The starting design was a 123-residue nanobody against a bacterial putative pre-16S rRNA nuclease, and it sat with CDR1 and CDR2 across a target helix and the loop beside it. All structures here are computed, and any effect on binding is a prediction rather than a measurement.

Target: MRFLAIDVGEKRIGLAITDPTNTIALEHSVVSPDQFKEKLQELFETEGVGAIVVGRPRNLNGDLGPQSKKIEDFIKKEVVGINIEIIWEDESLTSKMAEDELKRKGYSGKEIKEKVDVVAARIILESYLRRI

Starting nanobody: QVQLQESGGGLVQAGGSLRLSCAASGQTFGIFTMGWFRQAPGKEREFVALIRLLVGKTYYADSVQGRFTISRDNAETTVYLQMNSLKPEDTAVYYCAAGRGKASGRQSAYDYWGQGTQVTVSS

In silico complex, binder last:
């Protein structure tokens, strides 16, 4: 069963998925929050997703802050009524790392804004895969 | 291993109602579609209704549209089939089914099946 990583934002949600062997993280798509539930159902039906890996940002002192609470509440509400494993991946600087990668690849500021969410999701998933 | 347990079947007069339940237990992990099929004696098993569990979208066979309602319990992997305005031709063994693949009215889309519950509609 594959892992699906989720980078939750207010306007955009980044999605990344493992290959069938759970070896590499692949960028998948960006959806709005109101499209998220239908996209999850579609991916569960077609890709054999067994768990979702959700990024939780830490604040400057290393604790989980109010943004992490908002993400947790959103995810739990969106998946209520199904049995799916939720894996919280504590993170720091993932958006910065995504931006830096895109800058190194030569993308413009406009292109970075469009791509940062899906790259952040992939980085979350890579972090999880290294930890296990 | 998923086990599906149907309940609520029985004998009812035409025009009456029954409510079937199907509780899924075991490794229900990754089940995103559940549905009902039925089989009358000497006939092939046919699709009745399904629900895509996360989004809550439902689909019905033409023969039951407007009379049957499939629904689910938010707290557990349990689905219901409310059967109203029952007719003698609704007489069948009703099977609960669950799947990990794309939602479909085809039997091959479902990985797990219950033992069935008899519904008999007398005229």
């Amino acid at each position: 069963m594959r892992f699906l990583a989720i980078d939750v934002g207010e306007k955009r949600i980044g999605l990344a998925i493992t290959d069938p062997t759970n070896t590499i993280a692949l960028e998948h798509s960006v959806v709005s929050p109101d499209q998220f539930k239908e996209k999850l159902q579609e991916l569960f039906e077609t890709e054999g997703v067994g768990a979702i890996v959700v990024g939780r940002p830490r604040n400057l002192n290393g604790d989980l802050g109010p943004q992490s609470k908002k993400i947790e509440d959103f995810i739990k509400k969106e998946v209520v009524g199904i049995n799916i494993e939720i894996i919280w991946e504590d993170e720091s600087l993932t958006s910065k790392m995504a931006e830096d990668e895109l800058k190194r690849k030569g993308y413009s500021g406009k292109e970075i804004k469009e791509k940062v969410d899906v790259v952040a999701a992939r980085i979350i998933l890579e972090s999880y895969l290294r930890r296990i | 291993q998923v086990q599906l347990q149907e309940s609520g079947g029985g004998l009812v007069q035409a025009g009456g109602s029954l409510r079937l339940s199907c509780a899924a237990s075991g490794q229900t992990f990754g089940i995103f579609t559940m549905g009902w099929f039925r089989q009358a004696p000497g006939k092939e098993r046919e699709f009745v209704a399904l629900i895509r569990l996360l989004v809550g979208k439902t689909y019905y066979a033409d023969s039951v549209q407007g009379r049957f309602t499939i629904s689910r319990d938010n707290a557990e992997t349990t689905v219901y089939l409310q059967m109203n305005s029952l007719k003698p031709e609704d007489t069948a063994v009703y099977y609960c089914a669950a799947g990990r693949g794309k939602a479909s009215g085809r039997q091959s889309a479902y990985d797990y099946w219950g033992q069935g519950t008899q519904v008999t509609v007398s005229s």

Numbering is sequential along each chain, not by an antibody scheme. In CDR2, L54 nestled among target K37, L40, Q41, F44, V79 and I82, while R52 formed salt bridges with target E38 and E45. The backbones of binder F32, L54 and V55 hydrogen-bonded to target Q41, and CDR1's T28 and G30 did so to target N83. Each mutant was made from, and compared with, the best design so far, the incumbent. All mutations were in the binder.

The first mutant combined F29→L and T33→F in CDR1, L54→I in CDR2 and R100→Y in CDR3, and predicted binding was reduced. L29 no longer reached target M1 or G50, I54 lost target V79, and neither new aromatic ring found a steady partner. Thinner packing probably mattered, though no single mutation could be blamed.

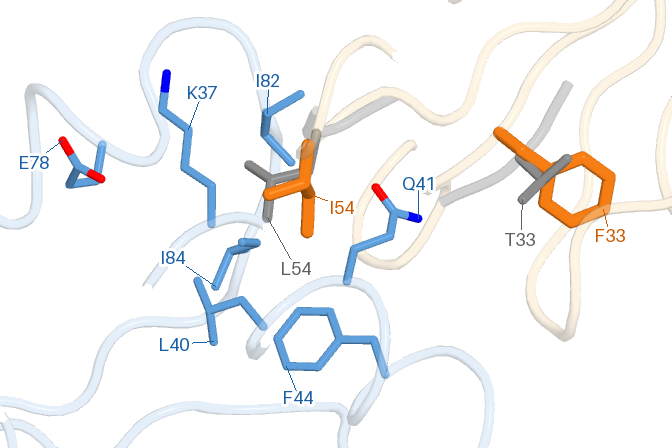
L54→I and T33→F near target L40, Q41, F44 and I82, with old side chains gray, new ones orange and target residues blue. These views use one predicted model apiece and draw its polar contacts as dashes; the text goes by what most predictions agree on, which may be fewer bonds.

L53→K, alone in CDR2, sharply reduced predicted binding. The leucine had only grazed target Q41 and I82, yet with lysine the complex could not be modelled reliably. Such light contact hardly explained the loss, so leucine may also have supported the loop's shape.

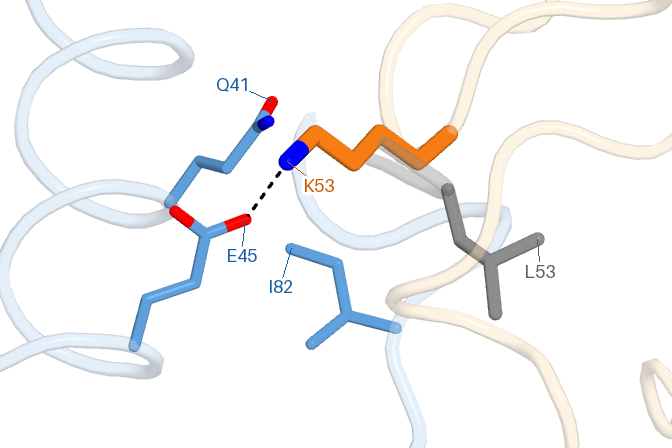
L53→K with target Q41, E45 and I82.

With T28→L, R52→Y, L53→D and V55→H, predicted binding was greatly reduced, and no dependable binding mode emerged. Leucine lacked T28's hydroxyl for bonding to target N83, and tyrosine lacked R52's charge for target E38 and E45. Either could have hurt, as could the aspartate at 53.

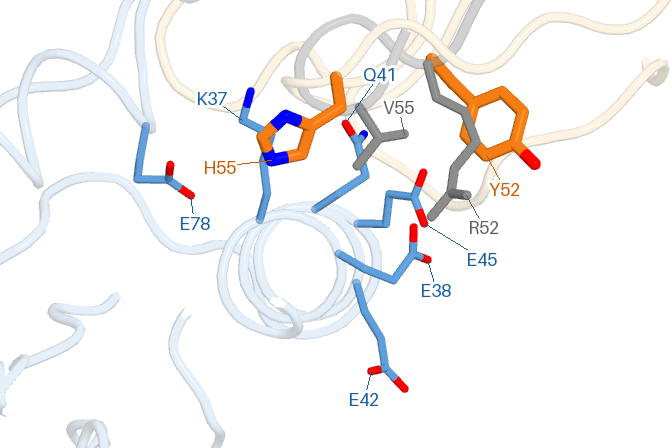
R52→Y and V55→H, overlaid on the earlier pose, near target K37, E38, Q41 and E45.

Next came F32→V in CDR1, which improved predicted binding. Phenylalanine had packed against target F44, I82 and I84. Valine touched target F44 and E45 and kept the backbone bond to Q41, while framework N74 gained contact with target V80. The smaller side chain may have let the nanobody settle more comfortably. This mutant became the incumbent.

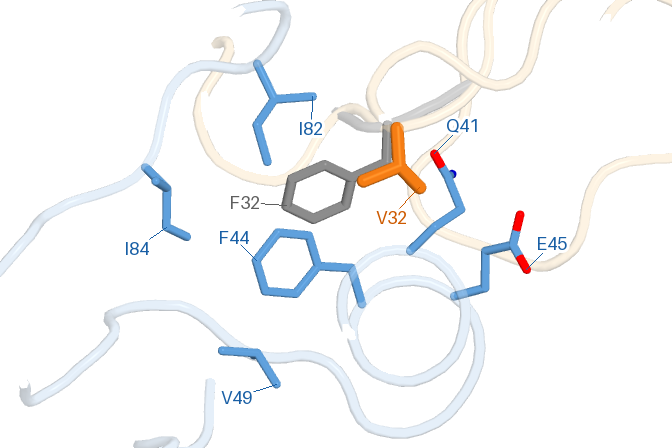
F32→V among target Q41, F44, E45, I82 and I84.

V32→K together with the CDR3 mutations R100→Q, G101→A and K102→T left predicted binding much reduced and the placement uncertain. Lysine put a charge where valine had met target F44. The CDR3 residues had only brushed the target, but losing two positive charges near its E45 may also have counted.

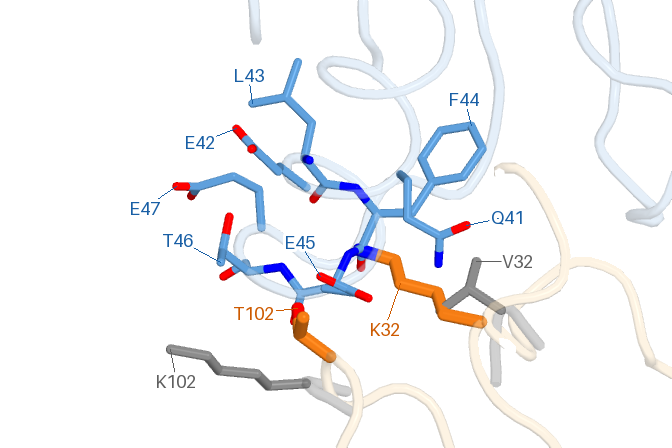
V32→K and K102→T, superimposed on the earlier pose, beside target Q41, F44 and E45.

The combination of T28→N, R52→K, L53→I and L54→D reduced predicted binding heavily, with no trustworthy complex to inspect. Aspartate was a likely poor fit for L54's largely hydrophobic site. However, the residues contacting target N83, E38, E45 and I82 had changed as well.

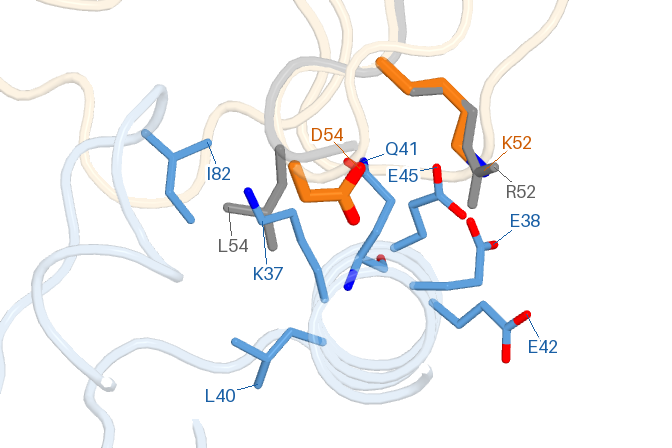
L54→D and R52→K, placed on the earlier pose, near target E38, L40, Q41, E45 and I82.

For F29→W, I31→V, L54→A and A103→V, predicted binding was strongly reduced, and the nanobody found no clear position. Binder F29 had by then been resting only on target N83, while I31 and A103 were marginal contacts. Alanine would have left much of L54's site empty, a plausible but untested cause.

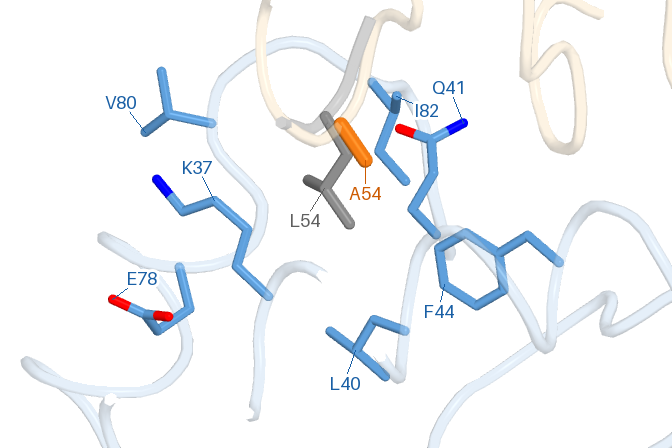
L54→A, shown on the earlier pose, among target K37, L40, Q41, F44 and I82.

A mutant carrying T33→V, R52→S, L54→R and G101→Q showed severely reduced predicted binding and no reliable docking. Serine could not replace R52's salt bridges, and arginine at 54 brought a positive charge to hydrophobic residues and target K37. The other two positions had scarcely met the target.

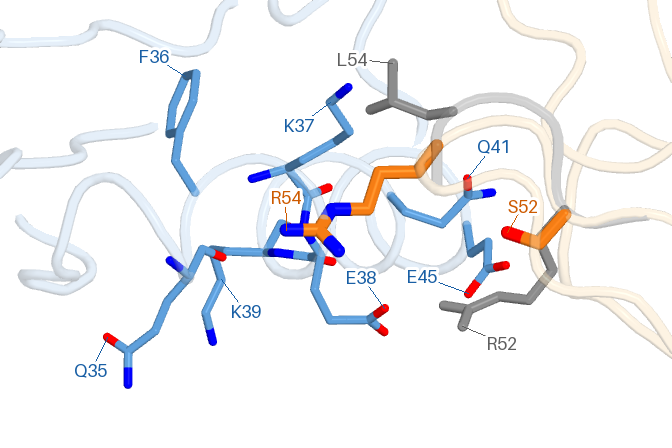
L54→R and R52→S, laid over the earlier pose, near target K37, E38, Q41 and E45.

L53→H by itself reduced predicted binding by a large margin. Histidine lay against target I82 just as leucine had, so the contacts offered no explanation. A polar ring may have been a poor substitute for an aliphatic side chain there.

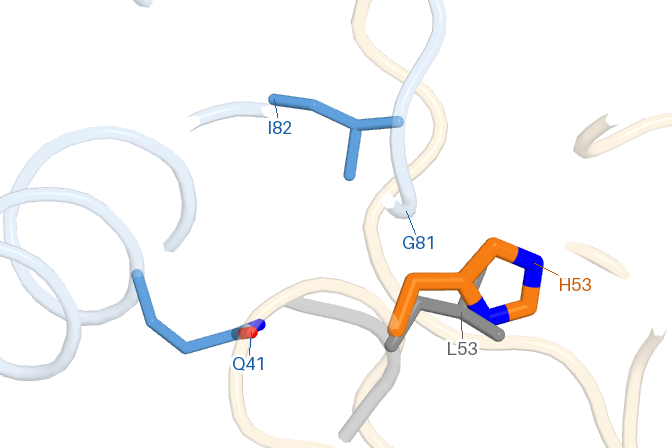
L53→H next to target Q41, G81 and I82.

With F29→N, V55→L, G56→D and D111→T, predicted binding was improved. N29 traded packing on target N83 for hydrogen bonds to the backbone of target G50 and E85, and it touched I84. L55 kept valine's contacts, while D56 and T111 made no steady ones.

Elsewhere, framework R72 packed against target V80 and bonded to its backbone, binder R100 reached target M1, and R52 lost its bridge to target E38. The new hydrogen bonds may have helped, but the credit belonged to the set, and all four mutations were carried forward.

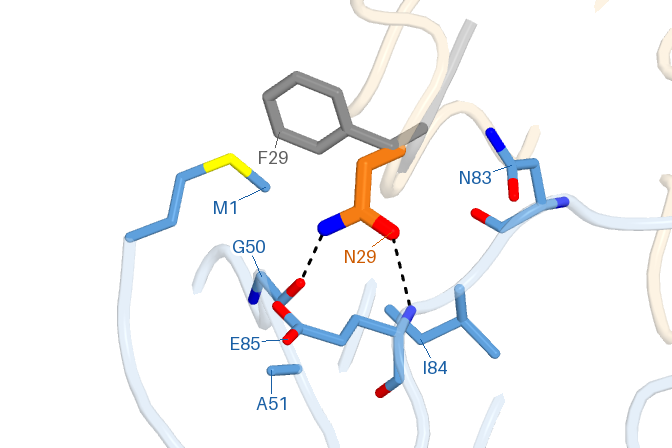
F29→N near target G50, N83, I84 and E85.

The single mutation L54→F markedly reduced predicted binding. The ring picked up target F44 and I84 but gave up K37. Binder L55 also lost its backbone bond to target Q41, and R72 lost its packing on target V80 and G81. The extra bulk seemed to fit only at its neighbours' expense.

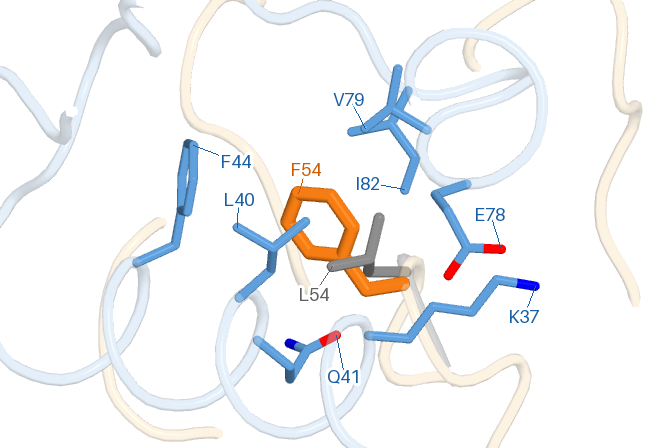
L54→F among target K37, L40, Q41, F44, V79 and I82.

L53→S also left predicted binding far reduced, without a credible bound arrangement. Serine removed most of the side chain that had rested on target I82. Together with lysine and histidine, this suggested that the position needed hydrophobic bulk.

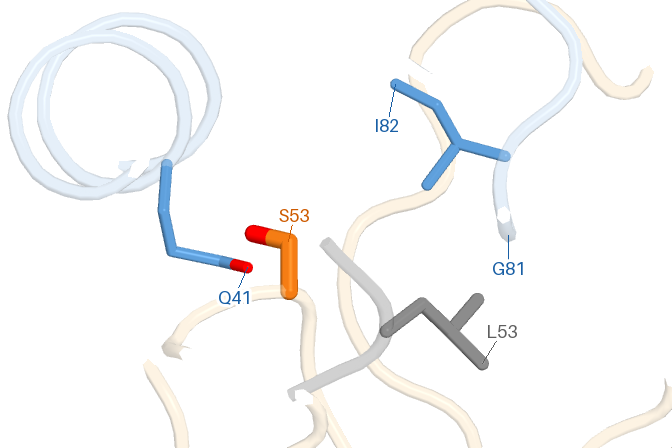
L53→S, mapped onto the earlier pose, beside target Q41, G81 and I82.

T33→V, K57→R, G99→A and G105→R together improved predicted binding. V33 packed against target E45, which threonine had only skimmed. R57 formed a salt bridge with target E38, where lysine had made no steady contact, so that acid had a partner again. A99 and R105 had no lasting target contacts. The two new interactions were plausible contributors, though neither was tested alone, and this mutant took over as incumbent.

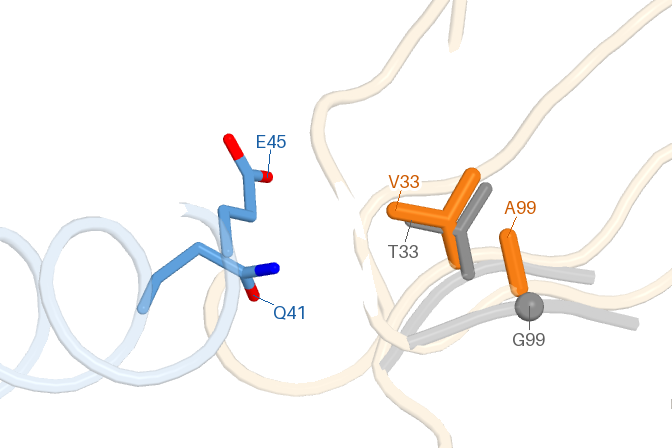
T33→V and G99→A with target Q41 and E45.

After T28→V, V33→A, L54→I and A103→G, predicted binding was substantially reduced. The nanobody shifted, V28 lost the hydrogen bond to target N83, and A33 and G103 fell out of contact. I54 gained target F44 but lost K37, L40, V79 and the backbone bond to Q41. Binder V32 lost its Q41 bond too, and both it and L53 came off target I82. Isoleucine's branching near the backbone may have suited this site badly, though it was never tried alone.

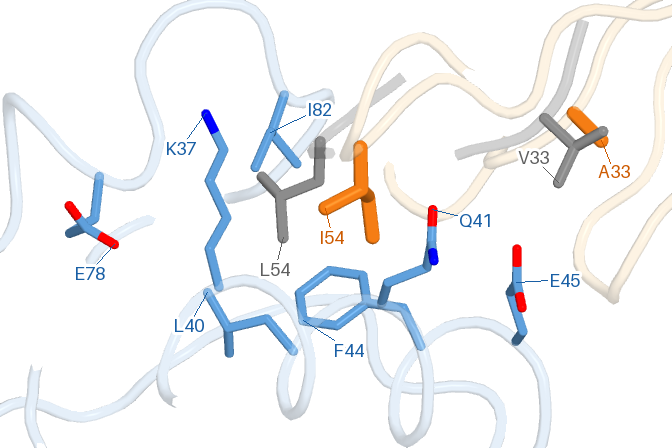
L54→I and V33→A near target K37, L40, Q41, F44, E45 and I82.

The CDR1 set T28→N, N29→Y, V32→W and V33→H reduced predicted binding considerably. N28 kept the bond to target N83, and Y29 packed on target N83 and I84, where N29 had become only a glancing contact. W32 bonded to the backbone of target F44 in place of Q41, and H33 bonded to target E45. Although L54 gained target F44, binder R72 and N74 lost their packing on target V80, and R100 left target M1. The larger side chains may have propped those edges away.

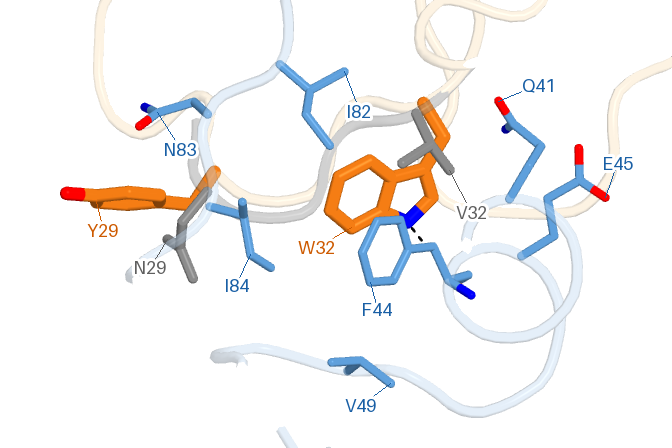
V32→W and N29→Y near target Q41, F44, I82, N83 and I84.

The best design overall was therefore the incumbent carrying F29→N, F32→V, T33→V, V55→L, G56→D, K57→R, G99→A, G105→R and D111→T. Its predicted binding was greatly improved over the start, and its interface was modelled with confidence.

Final nanobody: QVQLQESGGGLVQAGGSLRLSCAASGQTNGIVVMGWFRQAPGKEREFVALIRLLLDRTYYADSVQGRFTISRDNAETTVYLQMNSLKPEDTAVYYCAAARGKASRRQSAYTYWGQGTQVTVSS

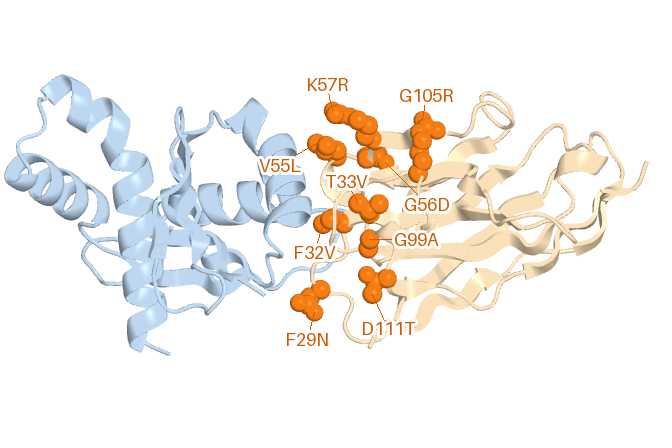
The final complex, with the target pale blue, the binder pale orange and side chains that differ from the start as orange spheres.

For this target, the predictions favored a compact hydrophobic core: leucine at binder 54 among target L40, V79 and I82, leucine at 53 against I82, and valine at 32 against F44. Around it, the backbones of binder 32, 54 and 55 bonded to target Q41, while T28 and G30 held target N83. The favored design also paired R52 with target E45 and R57 with target E38, rested V33 on E45, and brought framework R72 and N74 against target V80, though none of these contacts was tested in isolation.

The predictions argued most directly against polar or charged residues at binder 53, and against phenylalanine at 54 or 32. Every mutant that replaced L54 or R52 fared worse, although most carried other mutations too. Moderate side chains that preserved the surrounding hydrogen bonds were generally favored over larger ones that added contacts locally.